Mutating a minibinder against a phage tail protein

The target, a Glutamicibacter phage tail protein or possibly one domain of it: MAIELPVLATPYPSMYPIYNLSQFLSPGIVTTATGGEFSVWGQITPNLVMVSLRVNPSAIANEATGNILEGLPDEFKPVVNTPDSALQGIFLMTDGRVWKRSYSETGWYLADRTEVSCMFTAPRRAA

The starting design, a 63-residue minibinder with three helices: SNPFSSEEEIREAFREALKDMSDEEIIELVKNYYRFASEIMGMDVSEDSMNSLIDFFLDVVNQ

In silico complex, binder last:
């Protein structure tokens, strides 16, 4: 299996390759300068799919749903919709999106609308 | 209606994904992920969050 995505430096021994996923940003979503080339990235192990991002989500109103990433390759599609580690109502979806729920479903406003940081660790589909 | 999986479905998906990993492999994988997030991405991650994830994975595979 070949993944045709840009590979980032792998800073530690035994670490699986890290891929730049910025090409999958939804329209209107931009990376923040603080993340640099690591603003949107993913990693695939035999068992898990990992996606992390630091983005400006202001294109999506607090009361709206919307995509932050879309069109992720099959290798990054988890078996189940998986929430981010902070449970902020943002999910890595089985159909290859990172998707934000509305405030009315979560009960929380994003405190900082200029940068959202998400980490996903999700069960990988069987090969 | 809720379009998301139940807790039971999520746990089973993780169990199937992780079933062939040793406890040591699971721990190392999570530690490396959190180390990268902290040291390279500069994310404010917590040891409690990392340990909770490790505990969840180990619970799922050893039930």
């Amino acid at each position: 299996m070949a993944i045709e995505l840009p590979v980032l430096a792998t800073p530690y021994p035994s670490m699986y390759p890290i891929y730049n996923l910025s090409q999958f940003l939804s329209p209107g979503i931009v990376t923040t300068a603080t993340g640099g080339e690591f603003s949107v990235w993913g990693q695939i192990t035999p068992n898990l799919v990992m996606v992390s991002l630091r983005v400006n989500p202001s294109a999506i109103a607090n009361e709206a749903t919307g995509n932050i990433l879309e069109g992720l390759p099959d290798e990054f599609k988890p078996v189940v919709n998986t929430p981010d580690s902070a449970l902020q109502g943002i999910f890595l979806m089985t159909d290859g999106r990172v998707w934000k729920r509305s405030y009315s479903e979560t009960g929380w406003y994003l405190a900082d609308r200029t940068e959202v940081s998400c980490m996903f660790t999700a069960p990988r589909r069987a090969a | 209606s809720n379009p998301f999986s139940s807790e039971e479905e999520i746990r089973e998906a993780f169990r199937e994904a992780l079933k062939d990993m040793s406890d040591e492999e699971i721990i190392e994988l999570v530690k490396n992920y959190y180390r990268f997030a902290s040291e390279i991405m500069g994310m404010d991650v917590s040891e409690d969050s990392m340990n909770s994830l490790i505990d969840f994975f180990l619970d799922v595979v050893n039930q």

The site centred on target strands carrying Trp41, Leu48, Met50, Met119, Thr121 and Pro123, bordered by loops bearing Tyr12, Asn47 and Asn81. Every structure and outcome here was computed, with nothing measured. Each mutant was compared with the parent sequence, meaning the best design up to that point, and all mutations were in the binder.

The first mutant was Leu29Phe/Phe36Leu, in the second helix. Leu29 had touched target Thr45, Leu48 and Met50, and Phe36 a patch including Tyr12, Phe38 and Trp41. The pair scored level with the parent sequence, which was kept. The pose shifted, with Phe29 reaching target Thr121 and Leu36 touching only Trp41 and Met50, so a gain may have offset a loss.

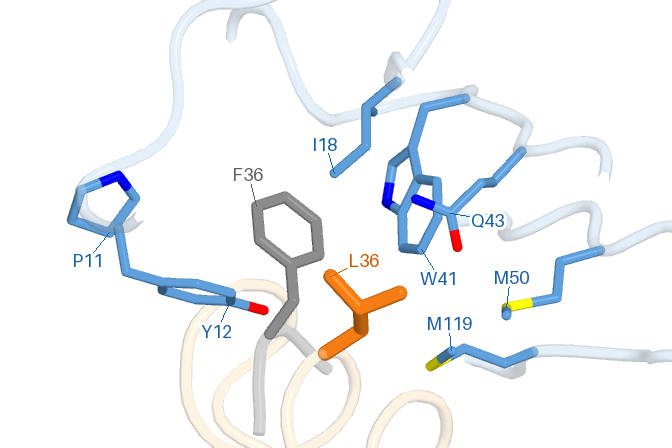
Phe36Leu near target Tyr12, Trp41 and Met50, with the old side chain gray, the new one orange and target residues blue. In every panel, a dashed line is a polar contact in that particular model; a bond that most other predictions lack is treated as absent in the text.

Phe14Gln/Leu29Ala/Ala37Val/Met41Phe altered residues lying against target Leu48 and Pro123 (Phe14), Met50 (Leu29), Met119 (Ala37) and Trp41 (Met41). It underperformed in silico. In a shifted pose, Gln14 lost target Leu48 and Ala29 hardly reached the surface. Lost hydrophobic cover probably outweighed the new contacts of Val37 and Phe41.

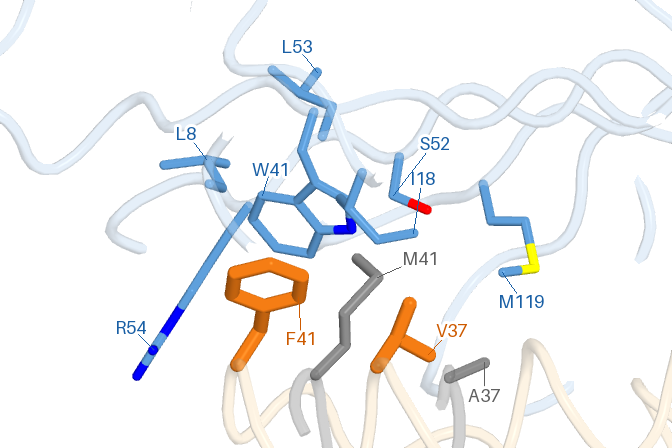
Met41Phe and Ala37Val with target Ile18, Trp41, Arg54 and Met119.

Next came Phe4Ile/Phe14Tyr/Tyr33His/Arg35Glu. Phe4 had rested near target Trp99, Phe14 on Leu48 and Pro123, Tyr33 on Trp41, Met50 and Met119, and Arg35 on Tyr12. Predicted binding was unchanged, as was the parent sequence. His33 kept both target methionines, while Tyr14 hydrogen-bonded to the target's Thr121 backbone and Glu35 to its Tyr12, perhaps compensating for the smaller ring at 33.

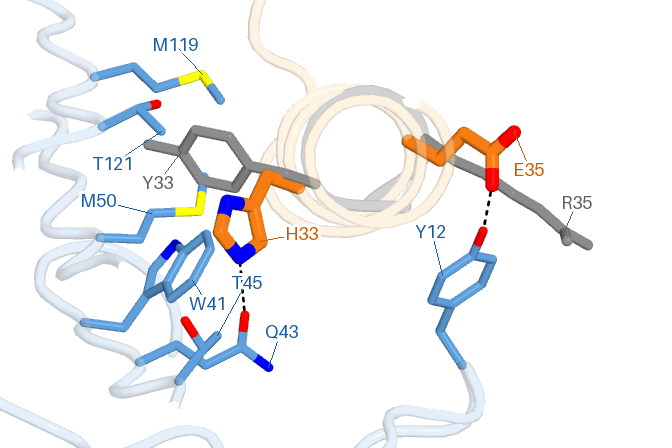
Tyr33His and Arg35Glu with target Tyr12, Met50 and Met119.

In Ala13Leu/Met43Ile, the first-helix alanine had faced target Val80 and Pro123, and the loop methionine Ser117 and Met119. This mutant was predicted to impair binding severely. Leu13 added target Val79, but Ile43 lost both of the methionine's partners. A branched side chain may lack the reach needed there, though crowding at 13 was also possible.

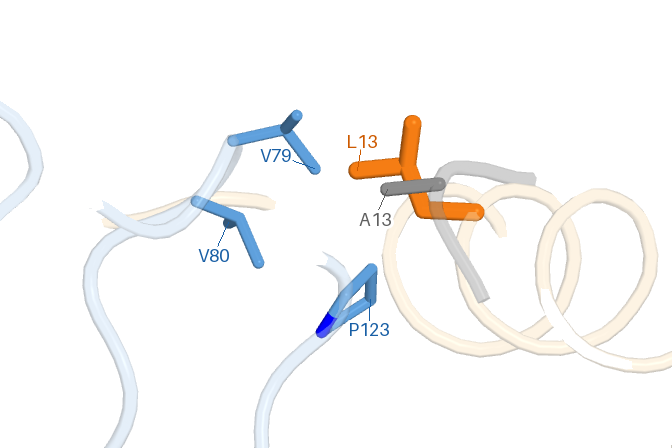
Ala13Leu with target Val79, Val80 and Pro123.

Ala17Glu/Tyr33Leu replaced an alanine that touched target Pro123 and bonded through its backbone to Asn47, along with the tyrosine on Trp41. The result fell far below the parent sequence. Glu17 lost that bond and Pro123, while Leu33 lost target Trp41 and a hydrogen bond to the Phe120 backbone. Either a bulky charge at 17 or the missing ring could have been responsible.

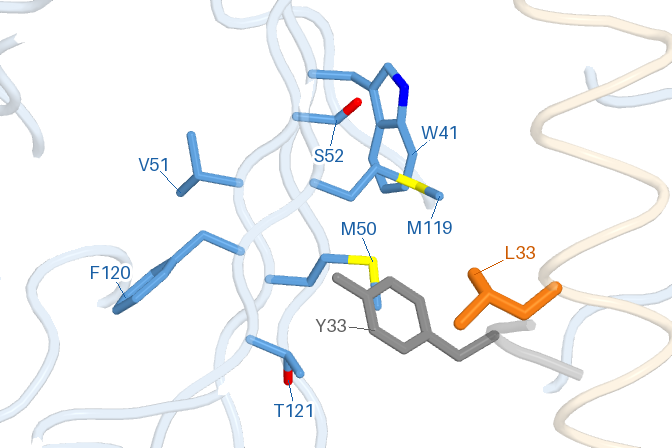
Tyr33Leu with target Trp41, Met50, Met119 and Phe120.

Pro3Asp/Tyr34Trp changed a proline that grazed target Asn81 and a tyrosine resting on Met119. It was predicted to boost binding and became the parent sequence. Asp3 made a backbone hydrogen bond to target Asn81, and the larger Trp34 ring spanned Ser85 as well as Met119. Either could have helped.

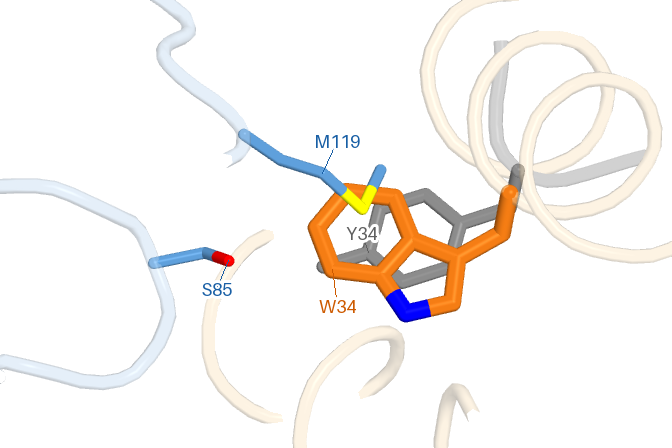
Tyr34Trp with target Ser85 and Met119.

Phe4Leu/Glu12Ala/Phe14Tyr/Tyr33Trp followed. Phe4 now lay on target Phe91, Trp99 and Arg101, Glu12 had no stable partner, Phe14 covered Leu48 and Pro123, and Tyr33 hydrogen-bonded to Val51, Ser52 and Phe120. The mutant scored about the same and was set aside. Trp33 kept the hydrophobic contacts without those bonds, while Tyr14 bonded to the target's Thr121 backbone, possibly an even trade.

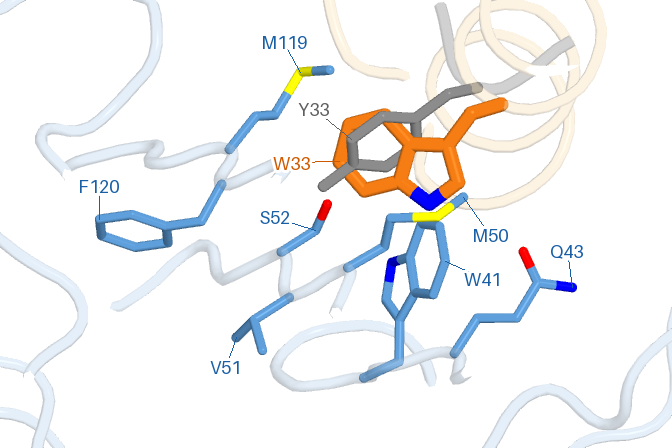
Tyr33Trp with target Trp41, Met50, Ser52 and Met119.

In Asn2Asp/Tyr33Trp/Asn51Leu/Leu53Gln, neither asparagine had a lasting target contact, Tyr33 sat on target Trp41, Met50 and Met119, and third-helix Leu53 touched Thr121. The combination outperformed in silico and was carried forward. This time Trp33 spread to target Ile18, Gly42 and Gln43 and hydrogen-bonded to Ser52, while Gln53 bonded to Thr121. Since the same tryptophan had just appeared in a neutral mutant, any benefit from it seemed to depend on context.

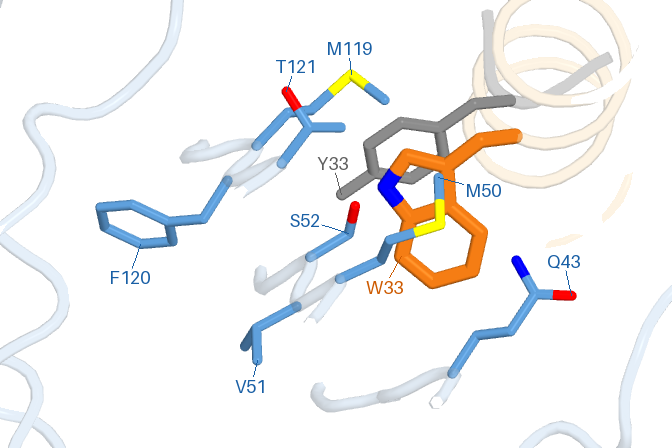
Tyr33Trp with target Gln43, Met50, Ser52 and Met119.

Ala17Val/Leu18Asn altered the first helix where Ala17 met target Asn47 and Pro123, and Leu18 met Leu48. It was expected to reduce affinity sharply. Val17 kept the alanine's contacts, but Asn18 only brushed the target, and the Gln53 bond to target Thr121 vanished. A polar amide probably made a poor partner for leucine, although valine's bulk may also have mattered.

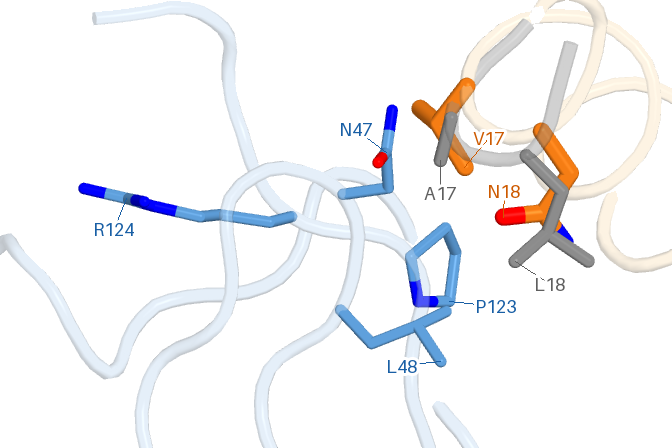
Ala17Val and Leu18Asn with target Asn47, Leu48 and Pro123.

Arg35Phe/Glu39Trp involved two neighbours of target Tyr12, the arginine leaning on it and the glutamate hydrogen-bonding to it. Predicted binding was greatly diminished. Phe35 still touched that tyrosine, Trp39 found no steady partner, and Trp33 lost its bond to target Ser52. Earlier mutants had shed the Glu39 bond harmlessly, so its loss alone seemed an insufficient explanation.

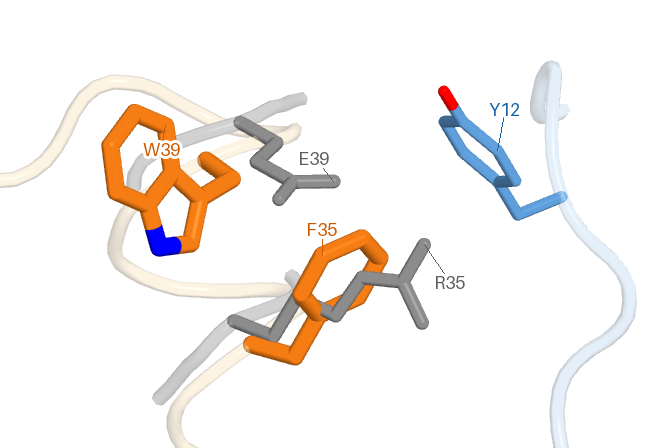
Arg35Phe and Glu39Trp with target Tyr12.

Glu7Asp/Glu28Ser/Trp34Tyr changed two glutamates with little or no target contact and the tryptophan on target Ser85 and Met119. It made no appreciable difference in silico, and the parent sequence stayed. Tyr34 gave up target Ser85 but held Met119, suggesting that either ring could serve.

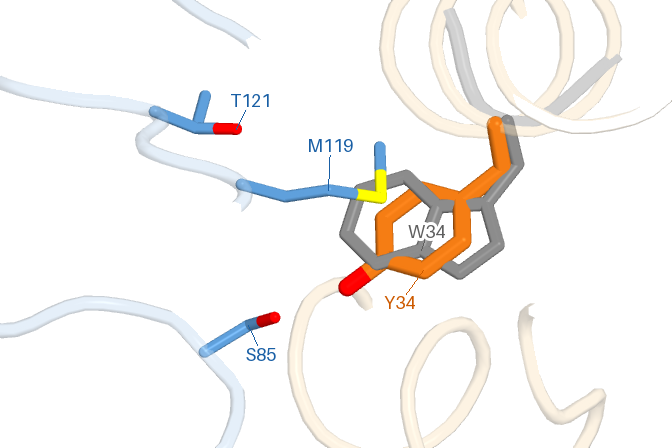
Trp34Tyr with target Ser85 and Met119.

Before Leu29Trp/Trp33Asn/Gly42Leu, Leu29 touched target Thr45, Trp33 covered the strands around Met50, and Gly42 made a backbone bond to Arg54. The mutant underperformed by a wide margin. Trp29 gained contacts, including a hydrogen bond to target Gln43, but Asn33 retained only Met50 and Leu42 lost the Arg54 bond. Removing the broad ring and the flexible loop glycine may both have been costly.

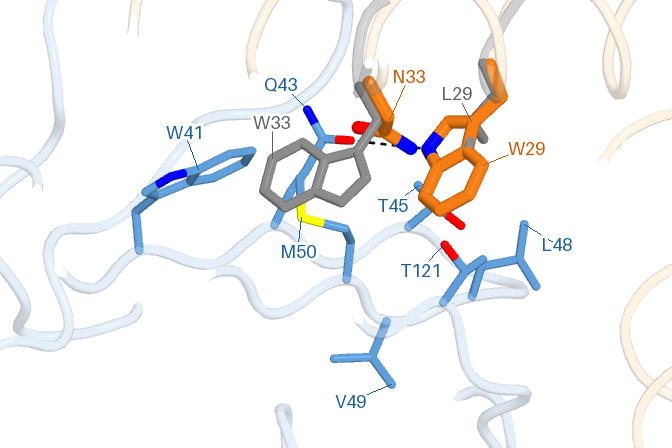
Trp33Asn and Leu29Trp with target Gln43, Thr45, Leu48 and Met50.

Phe14Thr/Glu39Gln replaced the ring over target Leu48, Thr121, Ala122 and Pro123, and the glutamate bonded to Tyr12. A steep drop in affinity was predicted. Thr14 scarcely reached target Pro123, Gln39 merely grazed Tyr12, and Trp33 lost its bond to Ser52. Threonine was plausibly too short and polar for this hydrophobic patch.

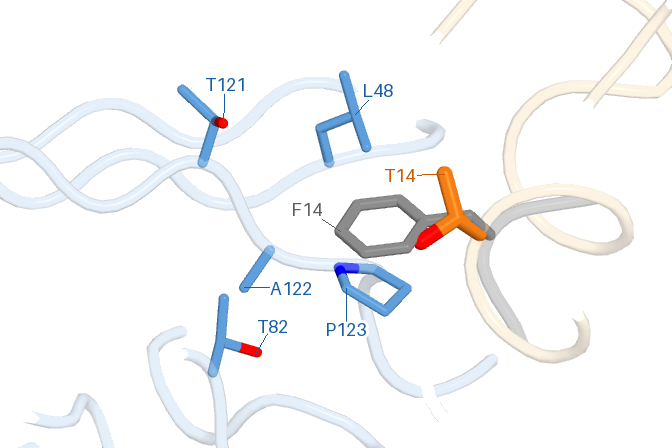
Phe14Thr with target Leu48, Thr121 and Pro123.

Ala17Asn/Glu28Asp/Ile40Phe/Met43Asp changed residues beside target Asn47 (Ala17), Ser14 (Glu28, marginally), Tyr12 (Ile40) and Arg54, Ser117 and Met119 (Met43). It scored far below the parent sequence. Yet Asn17 added hydrogen bonds to the target backbone, Phe40 reached Pro11 and Phe38, and Asp43 formed a salt bridge with Arg54. These may not have repaid the cost of desolvating polar groups, losing Met43's hydrophobic contact and loosening Trp33.

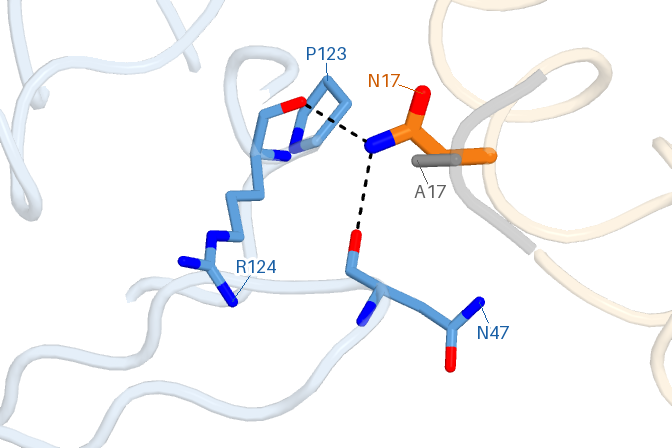
Ala17Asn with target Asn47, Pro123 and Arg124.

In Phe36Leu/Met41Phe, Phe36 had touched target Leu8, Tyr12, Ile18 and Trp41, while Met41 had run along Trp41, Ser52 and Leu53 and bonded through its backbone to Arg54. The pair was predicted to impair binding. Leu36 kept only target Tyr12 and Ile18, and Phe41 sat on Phe38 and Trp41 without the Arg54 bond. With Phe36Leu tolerated in an earlier mutant, the rigid ring at 41 was the likelier cause.

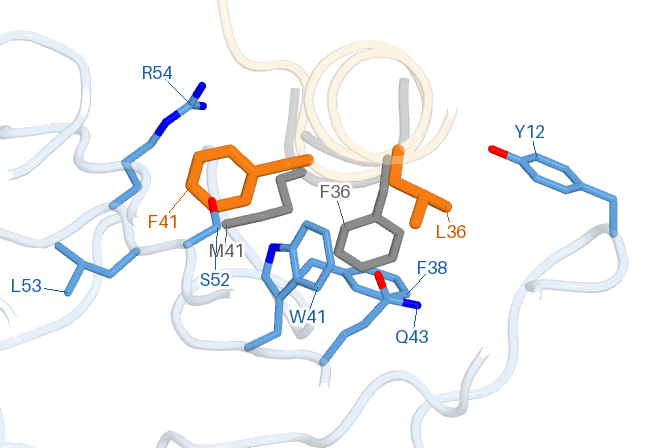
Met41Phe and Phe36Leu with target Tyr12, Phe38, Trp41 and Arg54.

Phe4Val/Glu12Ala/Phe14Leu changed two residues then lacking stable target contacts, plus the ring over target Leu48 and Pro123. It was expected to enhance affinity and became the parent sequence. Val4 met target Phe91 and Arg101, Asp3 and Ser5 hydrogen-bonded to Asn81, and Leu14 kept only Pro123. A better-seated N-terminal loop may explain the gain, with leucine hydrophobic enough at 14, but no mutation was isolated.

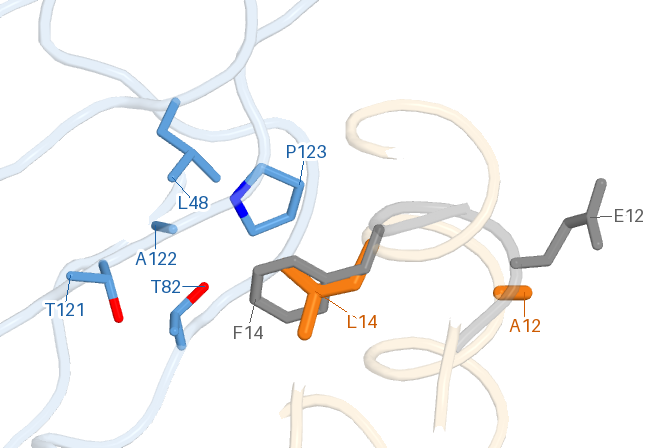
Phe14Leu and Glu12Ala, with target Leu48, Thr121 and Pro123.

Ala17Val/Met21Phe/Leu29Phe/Phe57Tyr enlarged Ala17 and Met21, both beside target Asn47, and Leu29 and Phe57, both on Leu48. It scored far below the parent sequence. The model could not place the binder reliably, so there were no contacts to interpret, though crowding around those target residues was conceivable.

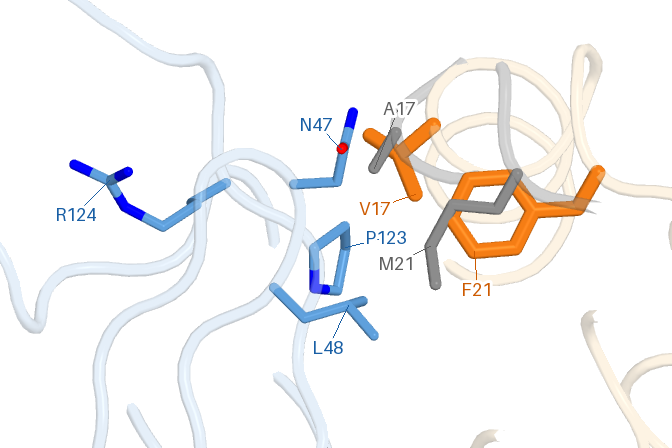
Ala17Val and Met21Phe with target Asn47, Leu48 and Pro123.

The best design was therefore the Phe4Val/Glu12Ala/Phe14Leu mutant, which also inherited Pro3Asp/Tyr34Trp and Asn2Asp/Tyr33Trp/Asn51Leu/Leu53Gln. It far outperformed the starting design in silico, with a confidently modelled interface.

The final sequence: SDDVSSEEEIRAALREALKDMSDEEIIELVKNWWRFASEIMGMDVSEDSMLSQIDFFLDVVNQ

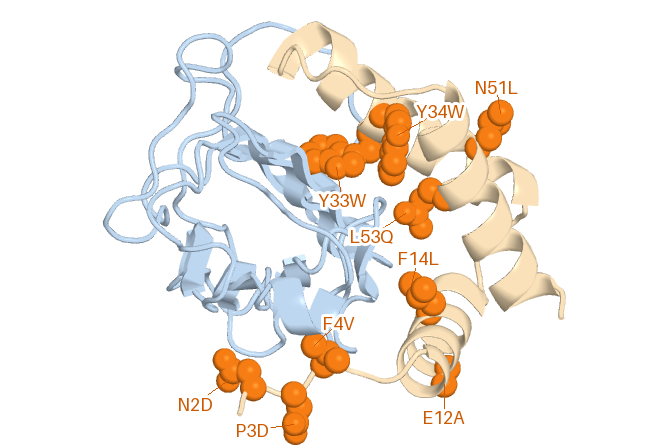
The final complex, with the target pale blue, the binder pale orange and side chains that differ from the start as orange spheres.

Although mutations always came in groups, the predictions favored a recognizable binder. Its second helix carried a ring at 33 over target Met50 and Met119, with tryptophan in the best design, and tryptophan or tyrosine at 34. Flexible methionines at 41 and 43 lay along the target strands, with Gly42 between them bonding to target Arg54. Nonpolar residues at 18, 29 and 57 surrounded target Leu48, a leucine or aromatic ring at 14 and a small alanine at 17 faced Pro123, and Phe36 and Ile40 covered Tyr12. At the edges, the best design placed Val4 on target Phe91 and hydrogen-bonded to Asn81 through Asp3 and Ser5, and to Thr121 through Gln53.

The predictions disfavored mutants that enlarged Ala17, put glutamine or threonine at 14 or asparagine at 18, removed the ring at 33, or replaced Met41, Gly42, Met43 or Glu39. Added hydrogen bonds and a salt bridge did not rescue predicted binding when the central hydrophobic contacts suffered.